Swapping residues in a minibinder for a DUF3299 protein

The target is a DUF3299 domain-containing protein from Aliidiomarina.

Target sequence: MIFQRSLVGLALLVFAGLQPLYADEKVYSIEWEDLMPAHILQMLDDIPMVEHDYSEDATDPFTDDWEDPYADAWNEILTSTEVVDAYENNIIRLPGFVVPLDVDDDQRVLSFFIVPYFGACIHVPPPPPNQLIYVADVDNAPPLRVESMYTAFWFTGRLKISEKQHDMGHAAYSMELLEMEKYQF

Starting minibinder: MSEEQFEELLEFFKRTGSSRIDLKLLAKQLKEYLKKNGDPDDEEVIFMIELLKKVEEYYEEQER

Here is the predicted structure of the unmutated complex.
Amino acid sequence: MIFQRSLVGLALLVFAGLQPLYADEKVYSIEWEDLMPAHILQMLDDIPMVEHDYSEDATDPFTDDWEDPYADAWNEILTSTEVVDAYENNIIRLPGFVVPLDVDDDQRVLSFFIVPYFGACIHVPPPPPNQLIYVADVDNAPPLRVESMYTAFWFTGRLKISEKQHDMGHAAYSMELLEMEKYQF
Amino acid sequence: MSEEQFEELLEFFKRTGSSRIDLKLLAKQLKEYLKKNGDPDDEEVIFMIELLKKVEEYYEEQER
């Protein structure tokens, strides 16, 4: 009895001293829309998914006489750097893809954007700035290579409001990465 | 991109609950790509058209 109680007490003390740095902090599992300001979300929600049927529209998309009724809304949605500060300095967890930024001579990724969908910044234009997260430090990532851009991941880290301008896109957020794991389908 | 990778991408949208906003944003950017890169013989263009159709179909399923 006495030895068992002493062992439990010692183990609890050692365990408390060995826990990860973020073990005492709440991790917020969020979605990408939680990072978009409410009025921008409303503007996006008001735009119909199918604005024109490209198969039926004979209008040349290069003509200047066509006026997109949503052009101003799209411009604001896609370029706004407005942020949601509710999660600033909190640990968040969200799913996404890697867009490599700095790559070394061995094709190892040194920094990246987190994006909400595959292909963003690479073949299609980037997401809005409040839908891009910059990661400058990969110490807590698995060994990432350029082909890792085809793999979905869960990203856990401390969210910061910090702008990063790059040729691949403009992020309004950054993350101090704590953990990264492959998305299980 | 292989057919397997494409199906995994669609399953990702389905399981993460990638919000209606992510699908709407992706569809917008695919349309912008296709306005500038409309060569019907280009394999990338063909893929992007197929992706756009799938994204729009999946989005309509999410509206309810």

All structures and outcomes here come from computed models of the interface, and no affinity has been measured.

Step 1. The binder's Phe12, in helix 1, rests against target Pro95, Phe97, Ala152, Tyr183 and Phe185. What does F12V do? Prediction: The variant ranks level with the parent sequence, which is kept. Valine still reaches Phe97, Ala152 and Phe185 but lets go of Pro95 and Tyr183. Elsewhere, binder Gln29 gains target Leu78 and binder Ile21 loses target Met36. A smaller nonpolar side chain appears sufficient for this hydrophobic patch.

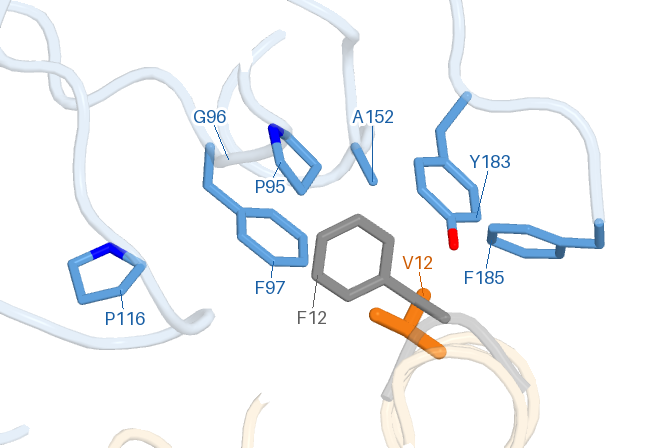
F12V beside target Pro95, Phe97, Ala152, Tyr183 and Phe185, with the old side chain in gray, the new one in orange and target residues in blue. In every panel, a dashed line is a polar contact in that particular model; the text goes by what most predictions agree on, which may be fewer bonds.

Step 2. Glu8, also in the binder's helix 1, lies against target Phe185. How does E8S compare? Prediction: No real change in binding is expected, and the swap is set aside. Serine touches the same ring, suggesting that this contact needs neither glutamate's length nor its charge.

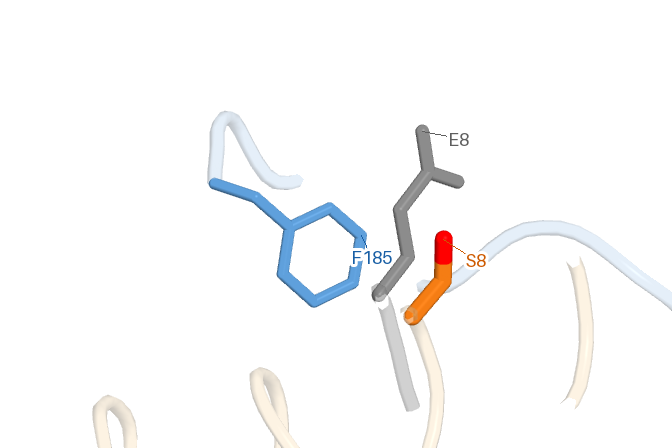
E8S next to target Phe185.

Step 3. Near the start of helix 1, binder Gln5 only grazes target Tyr150. What follows from Q5H? Prediction: The swap is computed to be neutral, so the parent sequence stays. Histidine settles against Tyr150, as one ring readily does against another, and binder Ser19 gains a hydrogen bond to target Glu33. These additions seem to count for little.

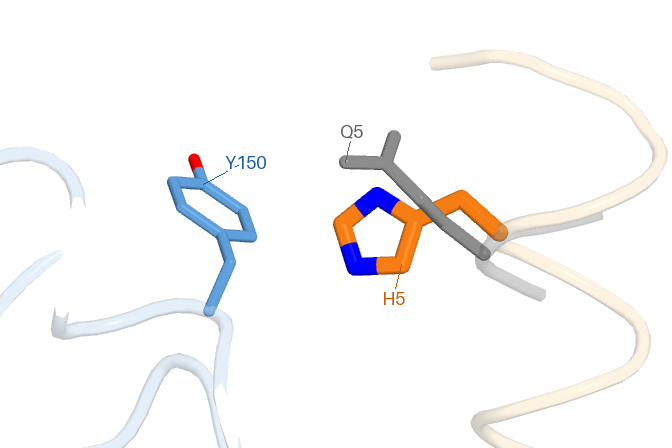
Q5H next to target Tyr150.

Step 4. Binder Glu8 touches target Phe185, while Tyr33 in helix 2 brushes target His123 and Val124. What happens with E8V and Y33E together? Prediction: The pair ranks about the same as the parent sequence and is dropped. Val8 keeps the Phe185 contact, Glu33 lies along target Val124 and Pro125, and binder Met48 loses target His123. Both positions may be permissive, although opposing effects could be cancelling.

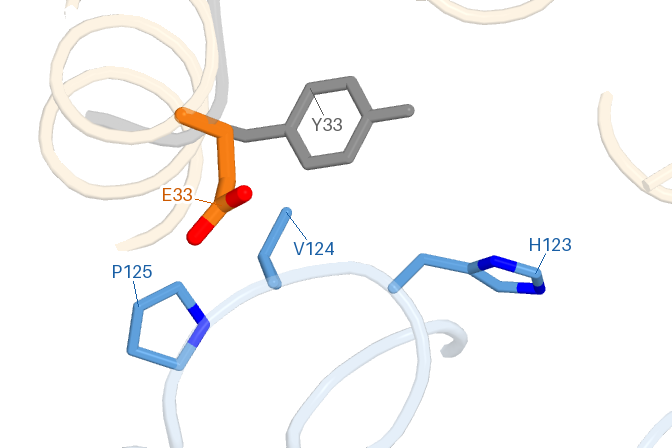
Y33E with target His123, Val124 and Pro125.

Step 5. Thr16, in the loop after the binder's first helix, sits against target Pro95 and Tyr183. What is the effect of T16Q? Prediction: This variant is predicted to bind better and becomes the parent sequence. Glutamine makes no consistent contact with the target, so the contacts do not explain the gain. One possibility is that the loop sits more comfortably without a side chain that branches close to the backbone.

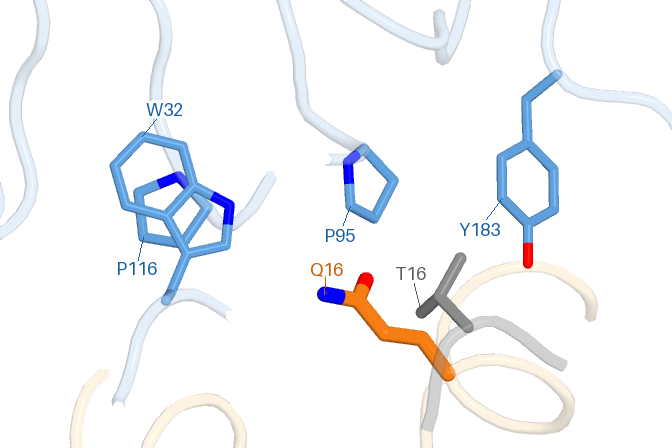
T16Q among target Trp32, Pro95, Pro116 and Tyr183.

Step 6. In the binder's helix 3, Glu44 now has only a glancing contact with target His123, and Glu56 leans on target Met49. How do E44D and E56R fare together? Prediction: The pair is expected to help, and both swaps are carried forward. Asp44 nestles against target His123 and Tyr150 and hydrogen-bonds to each, whereas Arg56 has no lasting partner on the target.

Binder Gln16 now touches target Pro95 and hydrogen-bonds to Tyr183, and binder Arg15 moves its backbone partner from target Phe185 to Gln184. Binder Gln5 and Ala27 lose target Tyr150 and Met49, respectively. The shorter acid may be better placed for hydrogen bonding, and arginine may suit an acid-rich target, but neither swap can be credited alone.

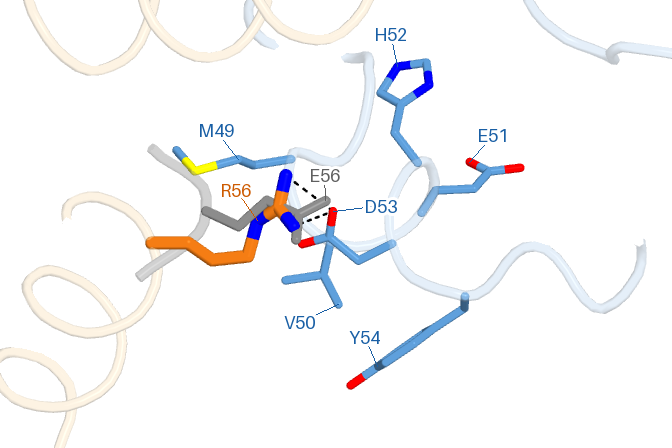
E56R beside the target stretch from Met49 to Tyr54.

Step 7. Leu52, in the binder's helix 3, makes no regular contact with the target. What comes of L52V? Prediction: The variant ranks better and takes over as the parent sequence. Valine has no regular target contact either, but binder Asp44 gains target Phe118 while binder Phe47 loses it. The benefit is probably indirect, perhaps because a smaller side chain lets helix 3 settle differently.

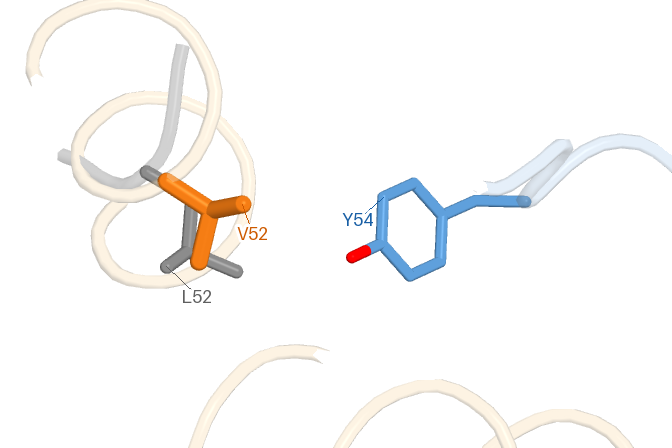
L52V with target Tyr54.

Step 8. Binder Leu23, in helix 2, lies against target Met49. What does L23E do? Prediction: The swap is computed to be unfavorable, and leucine stays. Glutamate still touches Met49, so the likely cause is the kind of contact. A charged carboxylate is a poorer partner than leucine for a greasy methionine, and it brings negative charge to an already acidic target.

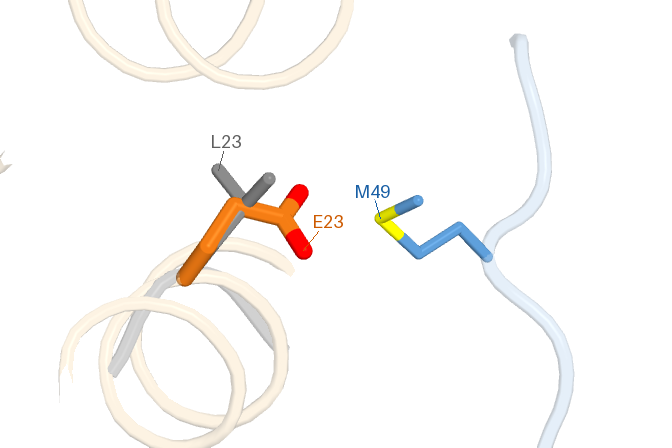
L23E next to target Met49.

Step 9. Leu9, in the binder's helix 1, contacts target Phe97 and Phe118. How does L9T compare? Prediction: Binding is expected to be much the same, and the parent sequence is retained. The smaller, more polar threonine only skims the two rings, while binder Ile49 picks up target Tyr54. As in step 1, helix 1 seems able to give up some hydrophobic contact.

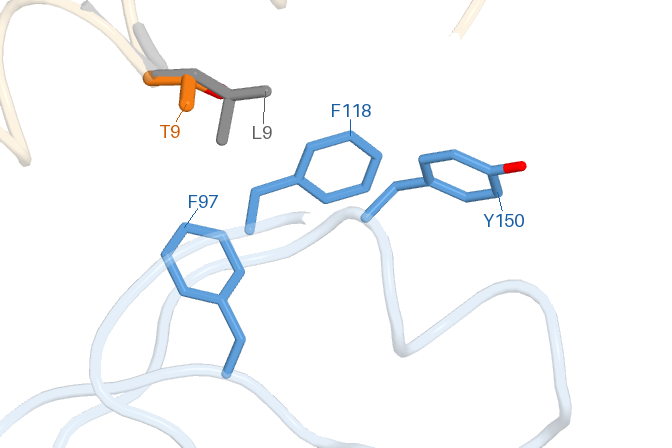
L9T with target Phe97, Phe118 and Tyr150.

Step 10. Binder Arg15, at the end of helix 1, lies against target Tyr183 and Phe185 and hydrogen-bonds to the backbone of Gln184. Leu30, in helix 2, touches target Val124. What happens with R15E and L30K together? Prediction: This variant is predicted to bind far worse and is discarded. Glu15 touches and hydrogen-bonds to Tyr183 but loses Gln184 and Phe185, and Lys30 comes away from Val124.

Binder Ser18 loses its hydrogen bond to the backbone of target Glu33, and binder Gln29 loses target Leu78. Binder Arg20 trades target Met49 for salt bridges with target Glu33 and Asp45, and binder Gln16 rests on Tyr183. Reversing the charge beside the target's C-terminal residues could be costly, as could putting a charge against nonpolar Val124. The shares of the two swaps cannot be separated.

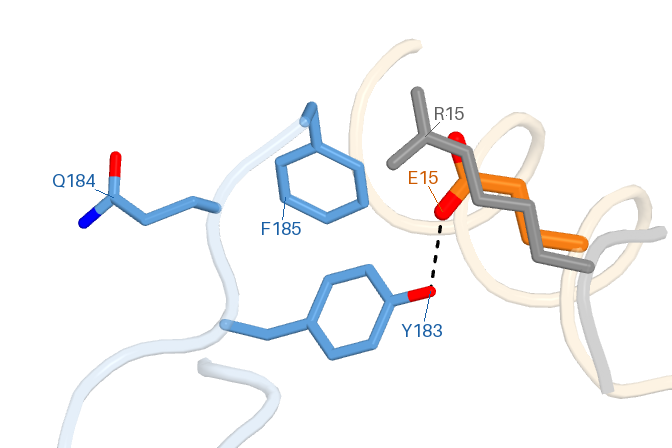
R15E with target Tyr183, Gln184 and Phe185.

Step 11. Gly17, in the binder's first loop, hydrogen-bonds through its backbone to target Glu31. What is the effect of G17K? Prediction: The ranking hardly moves, so glycine is kept. Lysine lies against Glu31 without forming a salt bridge, and the backbone bond is gone. Binder Arg56 forms a salt bridge with target Glu51, binder Ile49 gains target Tyr54, and binder Arg20 loses target Met49. These gains and losses may roughly balance.

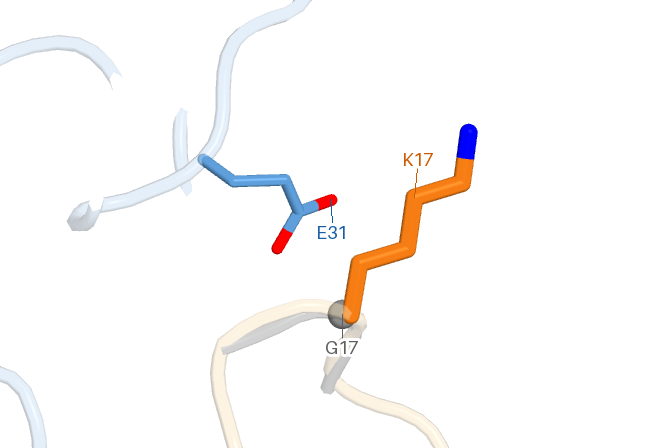
G17K next to target Glu31.

Step 12. Binder Phe13, in helix 1, is at the fringe of target Tyr117, and Asp22, in helix 2, rests against the same residue. What follows from F13L with D22N? Prediction: The pair is expected to hurt, and neither swap is adopted. Leu13 still grazes Tyr117 and Asn22 still rests on it, so the contacts offer no explanation. The aromatic ring or the negative charge may help hold the binder in shape here, but either swap could be responsible.

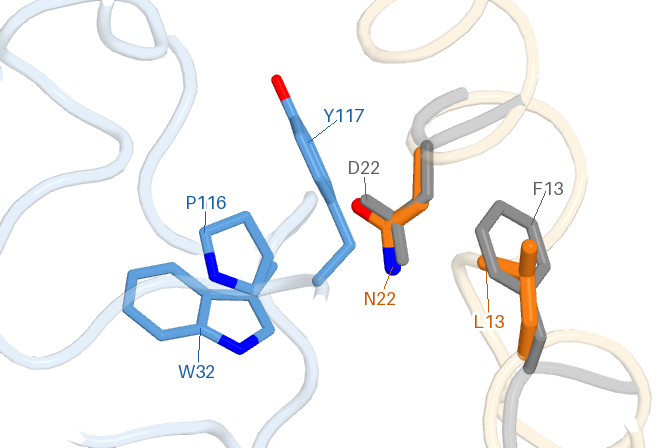
F13L and D22N with target Trp32, Pro116 and Tyr117.

Step 13. Tyr59, late in the binder's helix 3, touches target Met49. How does Y59Q fare? Prediction: The computed outcome is a tie, leaving the parent sequence in place. Glutamine does not hold on to the target. Binder Arg20 again exchanges Met49 for salt bridges with target Glu33 and Asp45, and binder Ile21 loses target Leu41. The tyrosine contact looks dispensable, or else the salt bridges make up for it.

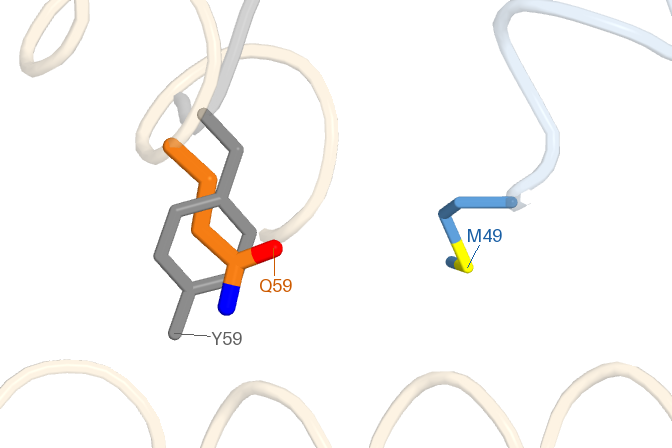
Y59Q near target Met49.

Step 14. Lys35, in the binder's helix 2, forms a salt bridge with target Asp65. What does K35Y do? Prediction: The swap is expected neither to help nor to hurt and is not taken up. Tyrosine gives up the salt bridge and lies against target Pro61, a common pairing for an aromatic ring. Target Tyr54 gains a hydrogen bond with the backbone of binder Ala27 and a contact with binder Ile49, while binder Arg20 loses target Met49. Either kind of side chain apparently finds a partner here.

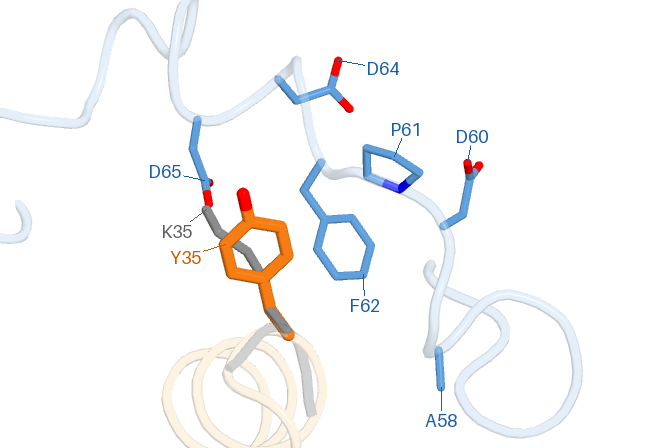
K35Y with target Pro61, Asp65 and neighboring residues.

Step 15. Binder Lys28, in helix 2, lies across target Trp74 and Leu78. What comes of K28M? Prediction: The variant ranks worse, so lysine remains. Methionine keeps Trp74 but loses Leu78. Lysine may suit this site because its carbon chain covers both nonpolar residues while its positive tip can favor the tryptophan ring or nearby target Asp68.

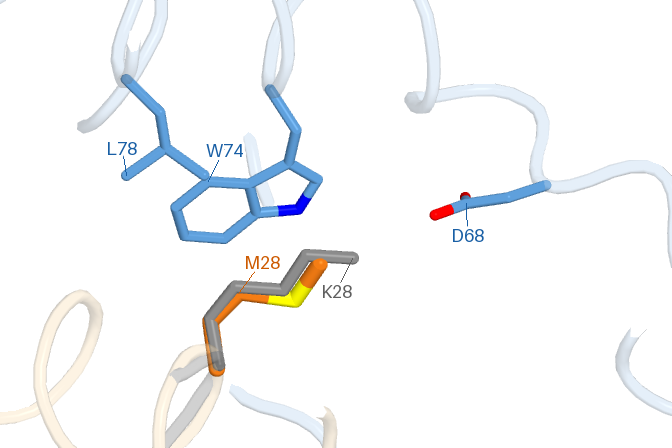
K28M with target Asp68, Trp74 and Leu78.

The best design overall is the one from step 7, carrying T16Q, E44D, L52V and E56R. It ranks far better than the starting minibinder, and its interface is modelled with confidence.

Final sequence: MSEEQFEELLEFFKRQGSSRIDLKLLAKQLKEYLKKNGDPDDEDVIFMIELVKKVREYYEEQER

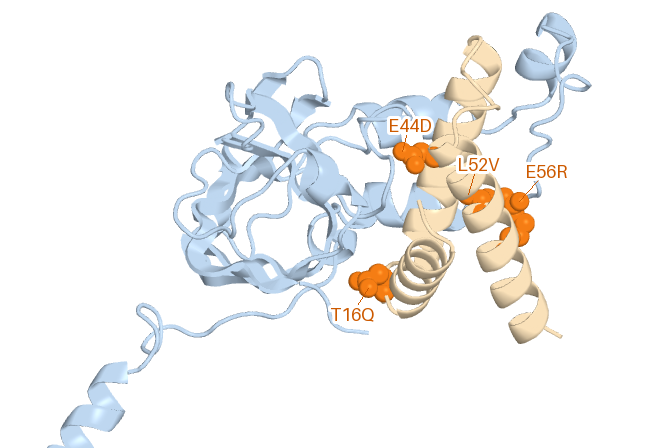
The whole final complex, with the target in pale blue, the binder in pale orange and side chains that differ from the start as orange spheres.

The predictions favor a binder whose helix 2 carries much of the interface. They prefer leucine to an acid at position 23, against target Met49, and lysine to methionine at 28, across target Trp74 and Leu78. Nonpolar Ile21, Leu25 and Leu26 cover target Leu41, Leu44, Tyr117 and Pro128, while Lys24 and Gln29 hydrogen-bond to the target backbone. Those residues were never swapped, so their importance is inferred from contacts alone.

In helix 3, the predictions favor aspartate at 44, bonded to target His123 and Tyr150, in combination with arginine at 56. Valine at 52 and glutamine at loop position 16 are also preferred, though neither holds the target consistently. Helix 1 covers target Phe97, Phe118 and Phe185, yet accepts smaller side chains at 8, 9 or 12 individually. The swaps tried at 5, 17, 33, 35 and 59 make little computed difference.

The changes predicted to weaken binding, and so to be avoided, are L23E, K28M, F13L with D22N and, above all, R15E with L30K. Until those pairs are tested apart, the cautious choice is to keep Phe13, Asp22, the positive Arg15 by the target's C-terminal residues and the nonpolar Leu30 against target Val124.